# Tuning a nanobody against a bacterial carrier domain

The target was a carrier domain-containing protein from *Pseudoalteromonas luteoviolacea*.

Target sequence: MKDIEQTVLALCQEILNLESVSLQDDFFDIGGDSLSAIKLLSRTDALYGEDALTADALFEDGRLGAVAEFITQNQTATA

Starting nanobody, numbered straight along the chain: QVQLVESGGGLVQAGGSLRLSCAASGFPSSVFFTAWYRQAPGKEREWVAAISIGRGRTKYADSVKGRFTISRDNAKNTVYLQMNSLKPEDTAVYYCYVFAGNGYWGQGTQVTVSA

The two are predicted to dock like this:
């Protein structure tokens, strides 16, 4: 199951108020900005732990699939 | 205490260039990024560009791509916005925004581009 991918898509739809997004979309190309990036980082911190997604990573590669991959690689084991 | 001082605004003819500066002081060592926003009279504040402080990754709004360049001075807490090929629609108050755990806004600097 691609839980993190689906969550990232849903968060971006909500934060950017879009009907649909895809894993190939870049967050900043589909309407993201610095303030919405803060909202995304706050949501991913809450769901996956502090620094699960970082500003450096998001600015380096804003494709939603790459964002989900970054979070997946940073996720620690659940307690 | 955190202070943000924008400068470099002014009046310029269409096609001209300006360089804005955002000098930051008193911020914690964990600054994450700096951004520029702008607001024209009667319009909502609009994002322009951002640069991450760690690795200096940049992002731009589509309306300014290819014309504006955000950069950082290596030794200073200063971020620049180089604005080339200016258009009358770029007329706005430009605000520096710093995110370092909290968000901090500068007072703004006026940019006016005459036809």
């Amino acid at each position: 199951m691609k839980d993190i991918e689906q969550t990232v898509l849903a968060l971006c739809q909500e934060i950017l108020n879009l009907e649909s997004v895809s894993l190939q979309d870049d967050f900043f190309d589909i309407g993201g900005d610095s303030l919405s990036a803060i909202k995304l980082l706050s949501r991913t911190d809450a769901l996956y732990g502090e620094d699960a997604l970082t500003a450096d990573a998001l600015f380096e590669d804003g494709r939603l699939g790459a964002v989900a991959e970054f979070i997946t690689q940073n996720q620690t084991a659940t307690a | 205490q955190v202070q943000l001082v924008e400068s470099g605004g002014g009046l310029v003819q269409a096609g001209g260039s300006l360089r804005l500066s955002c000098a930051a002081s008193g911020f914690p060592s964990s600054v994450f990024f700096t951004a520029w926003y702008r607001q024209a009279p009667g319009k909502e504040r609009e994002w322009v560009a951002a640069i991450s402080i760690g690795r200096g990754r940049t992002k731009y709004a589509d309306s300014v791509k290819g014309r504006f360049t955000i950069s950082r001075d290596n030794a200073k807490n200063t971020v620049y916005l180089q604005m080339n090929s200016l258009k009358p629609e770029d007329t706005a108050v430009y605000y520096c925004y710093v995110f370092a755990g909290n968000g901090y806004w500068g007072q703004g600097t006026q940019v006016t581009v005459s036809a």

All structures and binding outcomes here were computed, and none was measured in an experiment.

## Step 1: Gly54Arg

Gly54, in the binder's CDR2 loop, only grazed the target's Asp56. Replacing it with arginine shifted predicted binding unfavorably, so the starting design remained the current lead. The variant could not be placed reliably on the target. A positive charge near an aspartate sounds attractive, but the loop may have needed glycine's small size or backbone freedom.

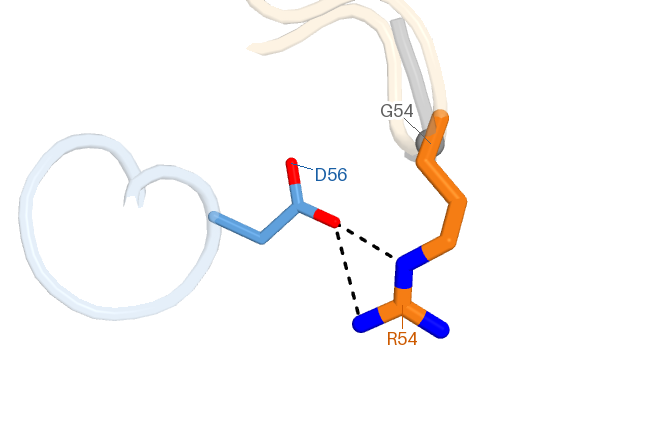
Gly54Arg beside the target's Asp56, with the old side chain in gray, the new one in orange and target residues in blue. Each close-up shows one of several predicted models, with close polar atoms joined by dashes; a bond that most other predictions lack is treated as absent in the text.

## Step 2: Phe33Asn

Phe33, in CDR1, rested against the target's Ser34, Ile38 and Phe59. Asparagine here made the binder inferior to the current lead in predicted binding. No dependable binding mode emerged, probably because a short, polar side chain covered this largely hydrophobic patch poorly.

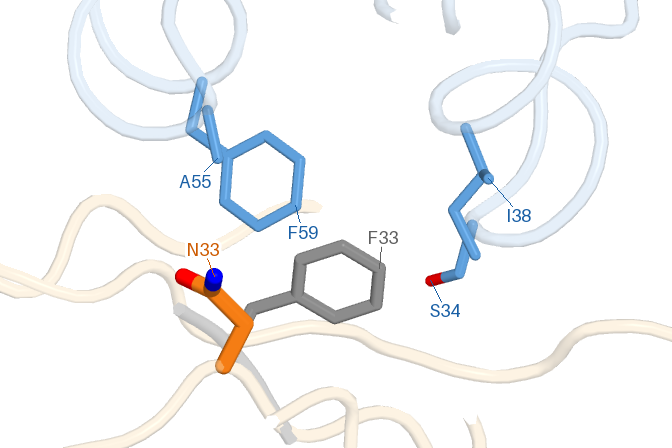
Phe33Asn overlaid on the earlier pose, with the target's Ser34, Ile38, Ala55 and Phe59.

## Step 3: Phe33Val

Valine was next to replace the ring lying on that patch. It pushed predicted binding downward and also left the pose uncertain. Being hydrophobic was apparently not enough, and valine may have lacked the reach.

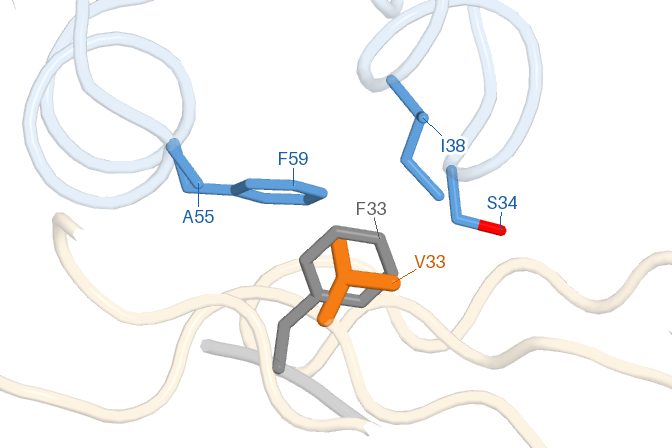
Phe33Val with the target's Ser34, Ile38, Ala55 and Phe59.

## Step 4: Val31Lys and Phe32Tyr

In CDR1, Val31 had no lasting contact with the target, and Phe32 just brushed the target's Ala55. The double variant's affinity was estimated to be higher, and it became the current lead. Lys31 still found no steady partner and Tyr32 still only brushed Ala55. The contacts did not explain the gain, and neither substitution could be credited alone.

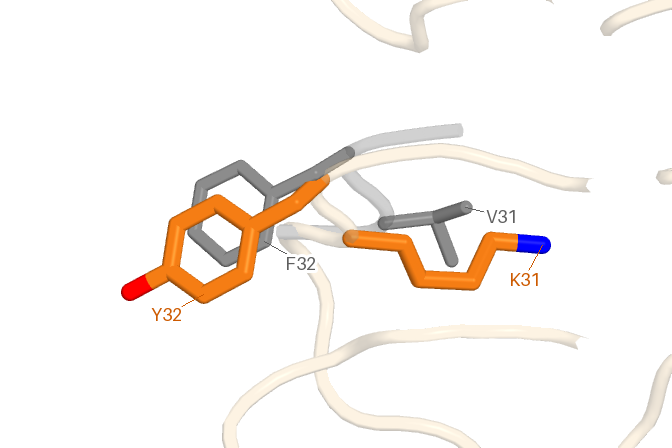
Val31Lys and Phe32Tyr, with no target residue near enough to be drawn.

## Step 5: Ser52Arg

Ser52, in CDR2, nestled against the target's Ala55, Asp56 and Phe59 and hydrogen-bonded to Asp56. With arginine swapped in, the nanobody ended up a much weaker predicted binder, with no trustworthy pose. The site likely had too little room for so long a side chain, whatever its charge.

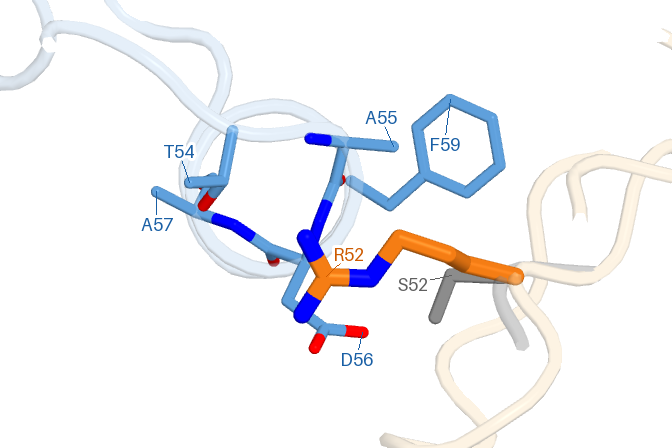
Ser52Arg overlaid on the earlier pose, with target residues including Ala55, Asp56 and Phe59.

## Step 6: Ala50Glu

Ala50, also in CDR2, sat against the target's Phe59. Glutamate shifted predicted binding sharply for the worse, and the complex could not be modelled with confidence. The substitution probably forced both bulk and charge into a snug nonpolar contact.

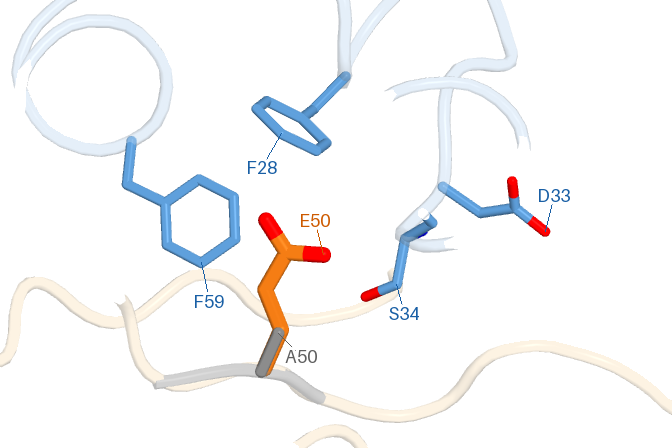
Ala50Glu overlaid on the earlier pose, with the target's Phe28, Asp33, Ser34 and Phe59.

## Step 7: Arg55Tyr

Arg55, in CDR2, leaned on the target's Asp56 and hydrogen-bonded to it through the binder's backbone. Tyrosine made the binder superior in predicted binding, and this variant became the current lead.

Tyr55 kept both interactions, and the differences appeared elsewhere. The binder's Tyr32 now met the target's Leu41 and hydrogen-bonded to its Asp45, while the binder's Phe33 reached the target's Ala37. A salt bridge between the binder's Lys59 and the target's Asp26 disappeared. The nanobody may have settled into a position that engaged CDR1 more fully.

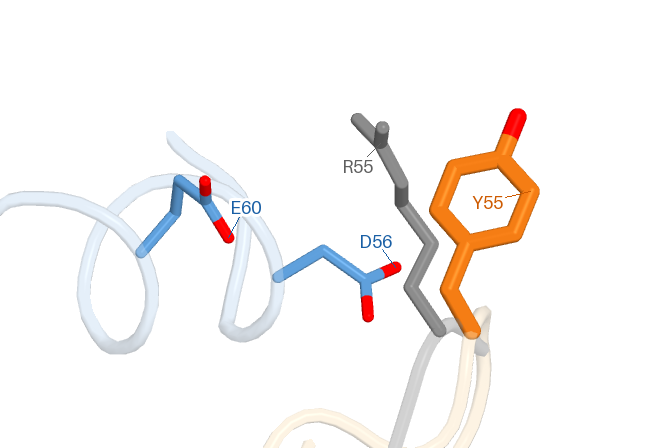
Arg55Tyr with the target's Asp56 and Glu60.

## Step 8: Gly54Arg alongside Tyr55

Gly54 still only skimmed the target's Asp56 when arginine was tried in this new background. The substitution pushed predicted binding downward. Arg54 made no more of Asp56 than glycine had, while the binder's Tyr32 lost its hydrogen bond to Asp45 and its Phe33 lost touch with Ala37. A side chain here seemed to disturb the fit while adding nothing.

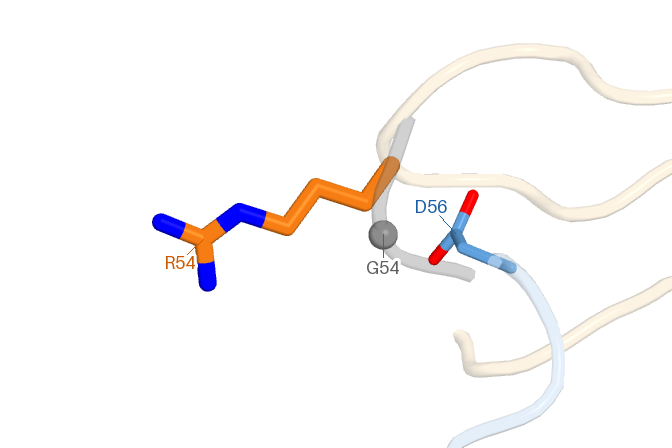
Gly54Arg next to the target's Asp56.

## Step 9: Phe33Met

The binder's Phe33 now covered the target's Ser34, Ala37, Ile38 and Phe59. The methionine variant's affinity was estimated to be higher, making it the current lead. Met33 kept all those contacts except Ala37, so the gain did not come from touching more residues. Methionine is longer than valine, less polar than asparagine and more flexible than phenylalanine, which may have let it mold to the patch.

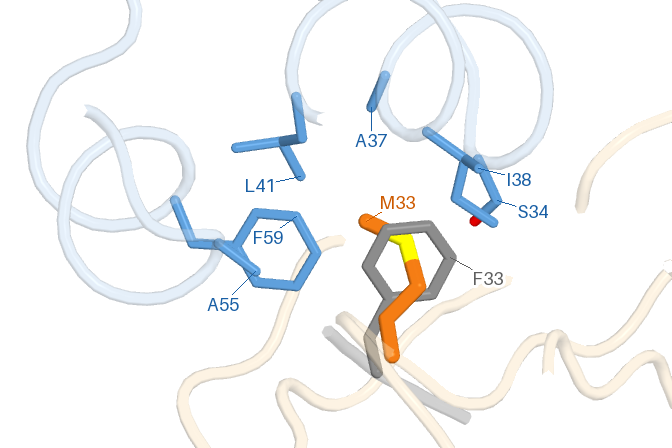
Phe33Met with target residues including Ser34, Ala37, Ile38 and Phe59.

## Step 10: Tyr32Glu and Arg57Lys

The binder's Tyr32 lay against the target's Ile38 and Leu41 and hydrogen-bonded to Asp45. Arg57, in CDR2, stretched across the target's Asp56, Phe59 and Glu60, forming a salt bridge with the last. With both swaps, the nanobody ended up a far weaker predicted binder.

Lys57 preserved arginine's contacts, whereas Glu32 lost tyrosine's and put a negative charge near the target's Asp51. That made Glu32 the likelier culprit, though neither substitution was tested alone.

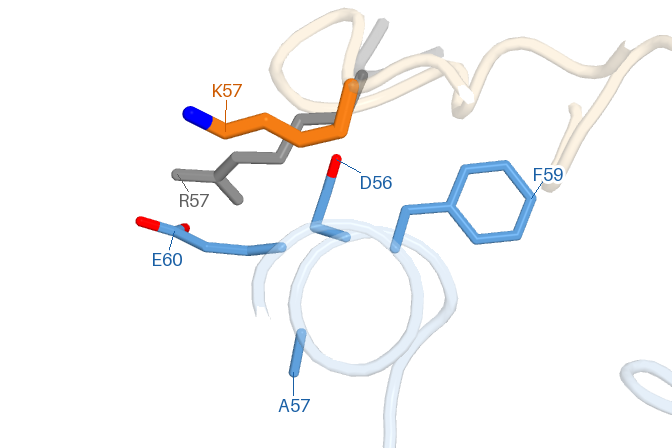
Arg57Lys with the target's Asp56, Ala57, Phe59 and Glu60.

## Step 11: Thr58Val

Thr58, in CDR2, made only glancing contact with the target's Phe59. Valine shifted predicted binding strongly in the wrong direction and left the pose unresolved. So light a contact did not account for this. The two side chains are similar in shape, so threonine's hydroxyl may have supported the nanobody's own structure.

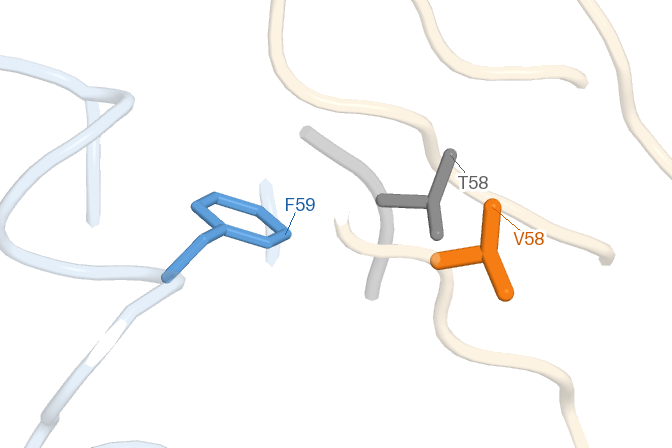
Thr58Val near the target's Phe59.

## Step 12: Gly54His

Histidine was next at the binder's Gly54, on the fringe of the target's Asp56. In predicted binding, the variant was far inferior to the current lead. His54 also barely reached Asp56, so the contacts offered no explanation. Together with the arginine results, this suggested that the loop favored glycine.

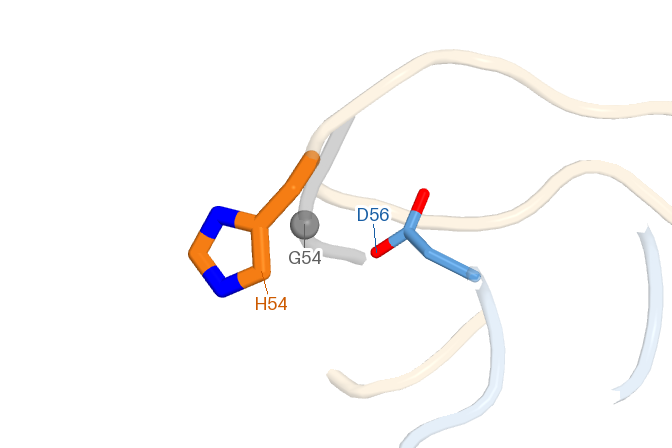
Gly54His beside the target's Asp56.

## Step 13: Tyr55Phe

The binder's Tyr55 rested on the target's Asp56 and made a backbone hydrogen bond to it. Removing its hydroxyl pushed predicted binding steeply downward. Yet Phe55 kept both interactions, and the binder's Lys31 even gained a salt bridge to the target's Asp51. The hydroxyl apparently mattered in a way the contacts did not reveal.

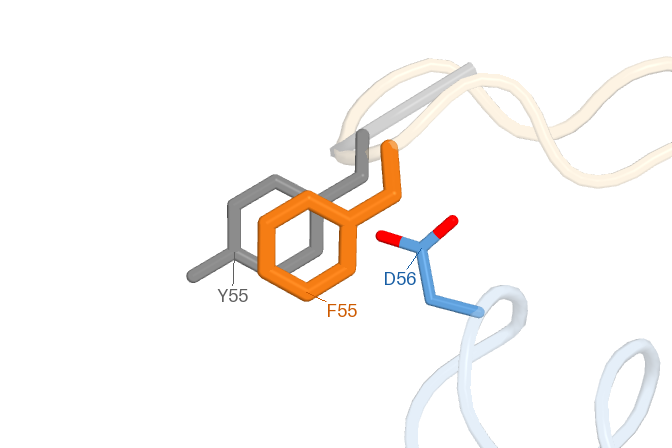
Tyr55Phe against the target's Asp56.

## Step 14: Ala50Met and Tyr55Phe

This step changed both the binder's Ala50, against the target's Phe59, and its Tyr55, against Asp56. Affinity was estimated to be much lower than the current lead's, and no convincing pose was found. Methionine may have crowded Phe59, but Tyr55Phe had been costly by itself, so the share due to Met50 was unclear.

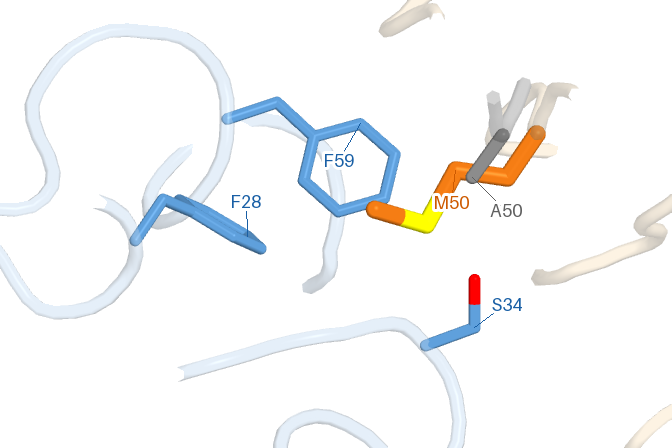
Ala50Met with the target's Phe28, Ser34 and Phe59.

## Step 15: Tyr97Asn

Tyr97, in CDR3, pressed against the target's Leu35 and Ile38. Swapping in asparagine left a much weaker predicted binder. Asn97 hardly reached either residue, so the loss probably came from removing a broad ring from two hydrophobic side chains.

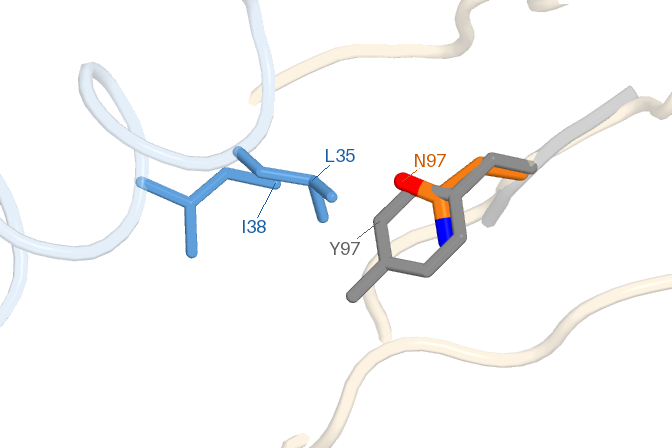
Tyr97Asn with the target's Leu35 and Ile38.

## Step 16: Ser52Val

Valine replaced the binder's Ser52, which was tucked against the target's Ala55, Asp56 and Phe59 and hydrogen-bonded to Asp56. Predicted binding shifted very unfavorably, and the binder's placement became uncertain. Valine cannot make that side-chain hydrogen bond and, like arginine, is bulkier than serine. The site seemed to need something both small and polar.

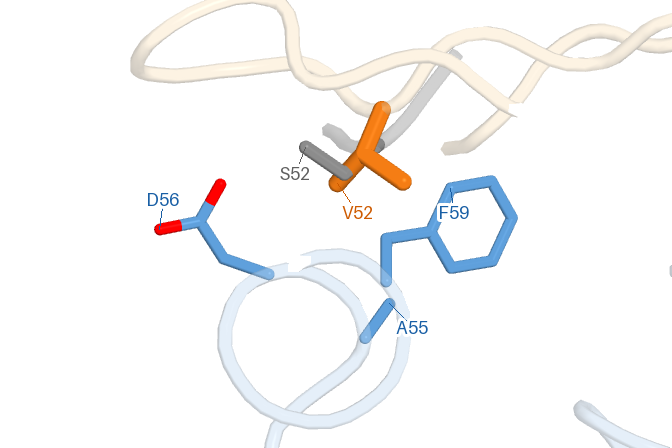
Ser52Val with the target's Ala55, Asp56 and Phe59.

## Step 17: Ala50Gly

Glycine removed the methyl group that the binder's Ala50 set against the target's Phe59. This made the binder far inferior in predicted binding. Gly50 only skimmed the target's Ser34 and Phe59. In CDR1, Lys31 lost a salt bridge to the target's Asp45, and Tyr32 came away from Ile38 and Leu41. The methyl may have helped seat the whole interface.

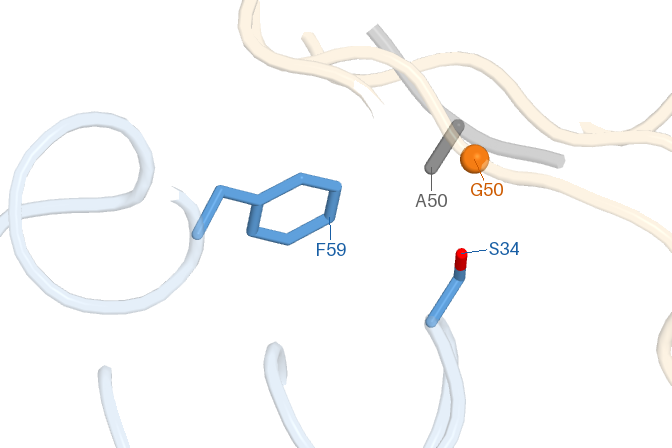
Ala50Gly with the target's Ser34 and Phe59.

## The resulting design

The best design was the lead from step 9, carrying Val31Lys, Phe32Tyr, Phe33Met and Arg55Tyr. It was predicted to bind far better than the starting nanobody, with a confidently modelled interface.

Final sequence: QVQLVESGGGLVQAGGSLRLSCAASGFPSSKYMTAWYRQAPGKEREWVAAISIGYGRTKYADSVKGRFTISRDNAKNTVYLQMNSLKPEDTAVYYCYVFAGNGYWGQGTQVTVSA

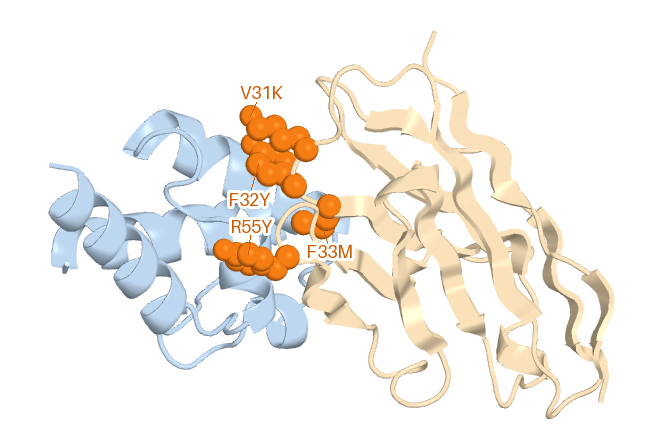
The whole final complex, with the target in pale blue, the binder in pale orange and the side chains that differ from the start as orange spheres.

## What this target wants

The predictions favored generous hydrophobic cover over the target's Leu35, Ile38, Leu41 and Phe59. Flexible methionine did best at binder position 33, and Tyr97 beat a small polar replacement. The binder's Tyr32 added packing and joined Lys31 in engaging the target's Asp45.

Around the target's Asp56 and Phe59, the predictions favored a precise CDR2: alanine at 50, a small hydrogen-bonding serine at 52, glycine at 54, tyrosine at 55 and threonine at 58. The binder's Arg57 supplied a positive partner for the target's Glu60.

Other contacts were never varied, so their preferences remained untested. The binder's Tyr37 and Trp47 provided hydrogen bonds around the target's Asp33 and Ser34. Its Lys59 lay against the target's Phe28 and Phe59, its Phe99 against Ile38, and its Trp105 against Leu35.

The predictions argued against extra bulk at binder positions 50, 52 and 54, against shrinking 33, 50 or 97, and against removing the hydroxyls at 55 and 58. Added negative charge at 50, and probably at 32, was also disfavored, while arginine at 52 or 54 did not pay off despite the nearby aspartate.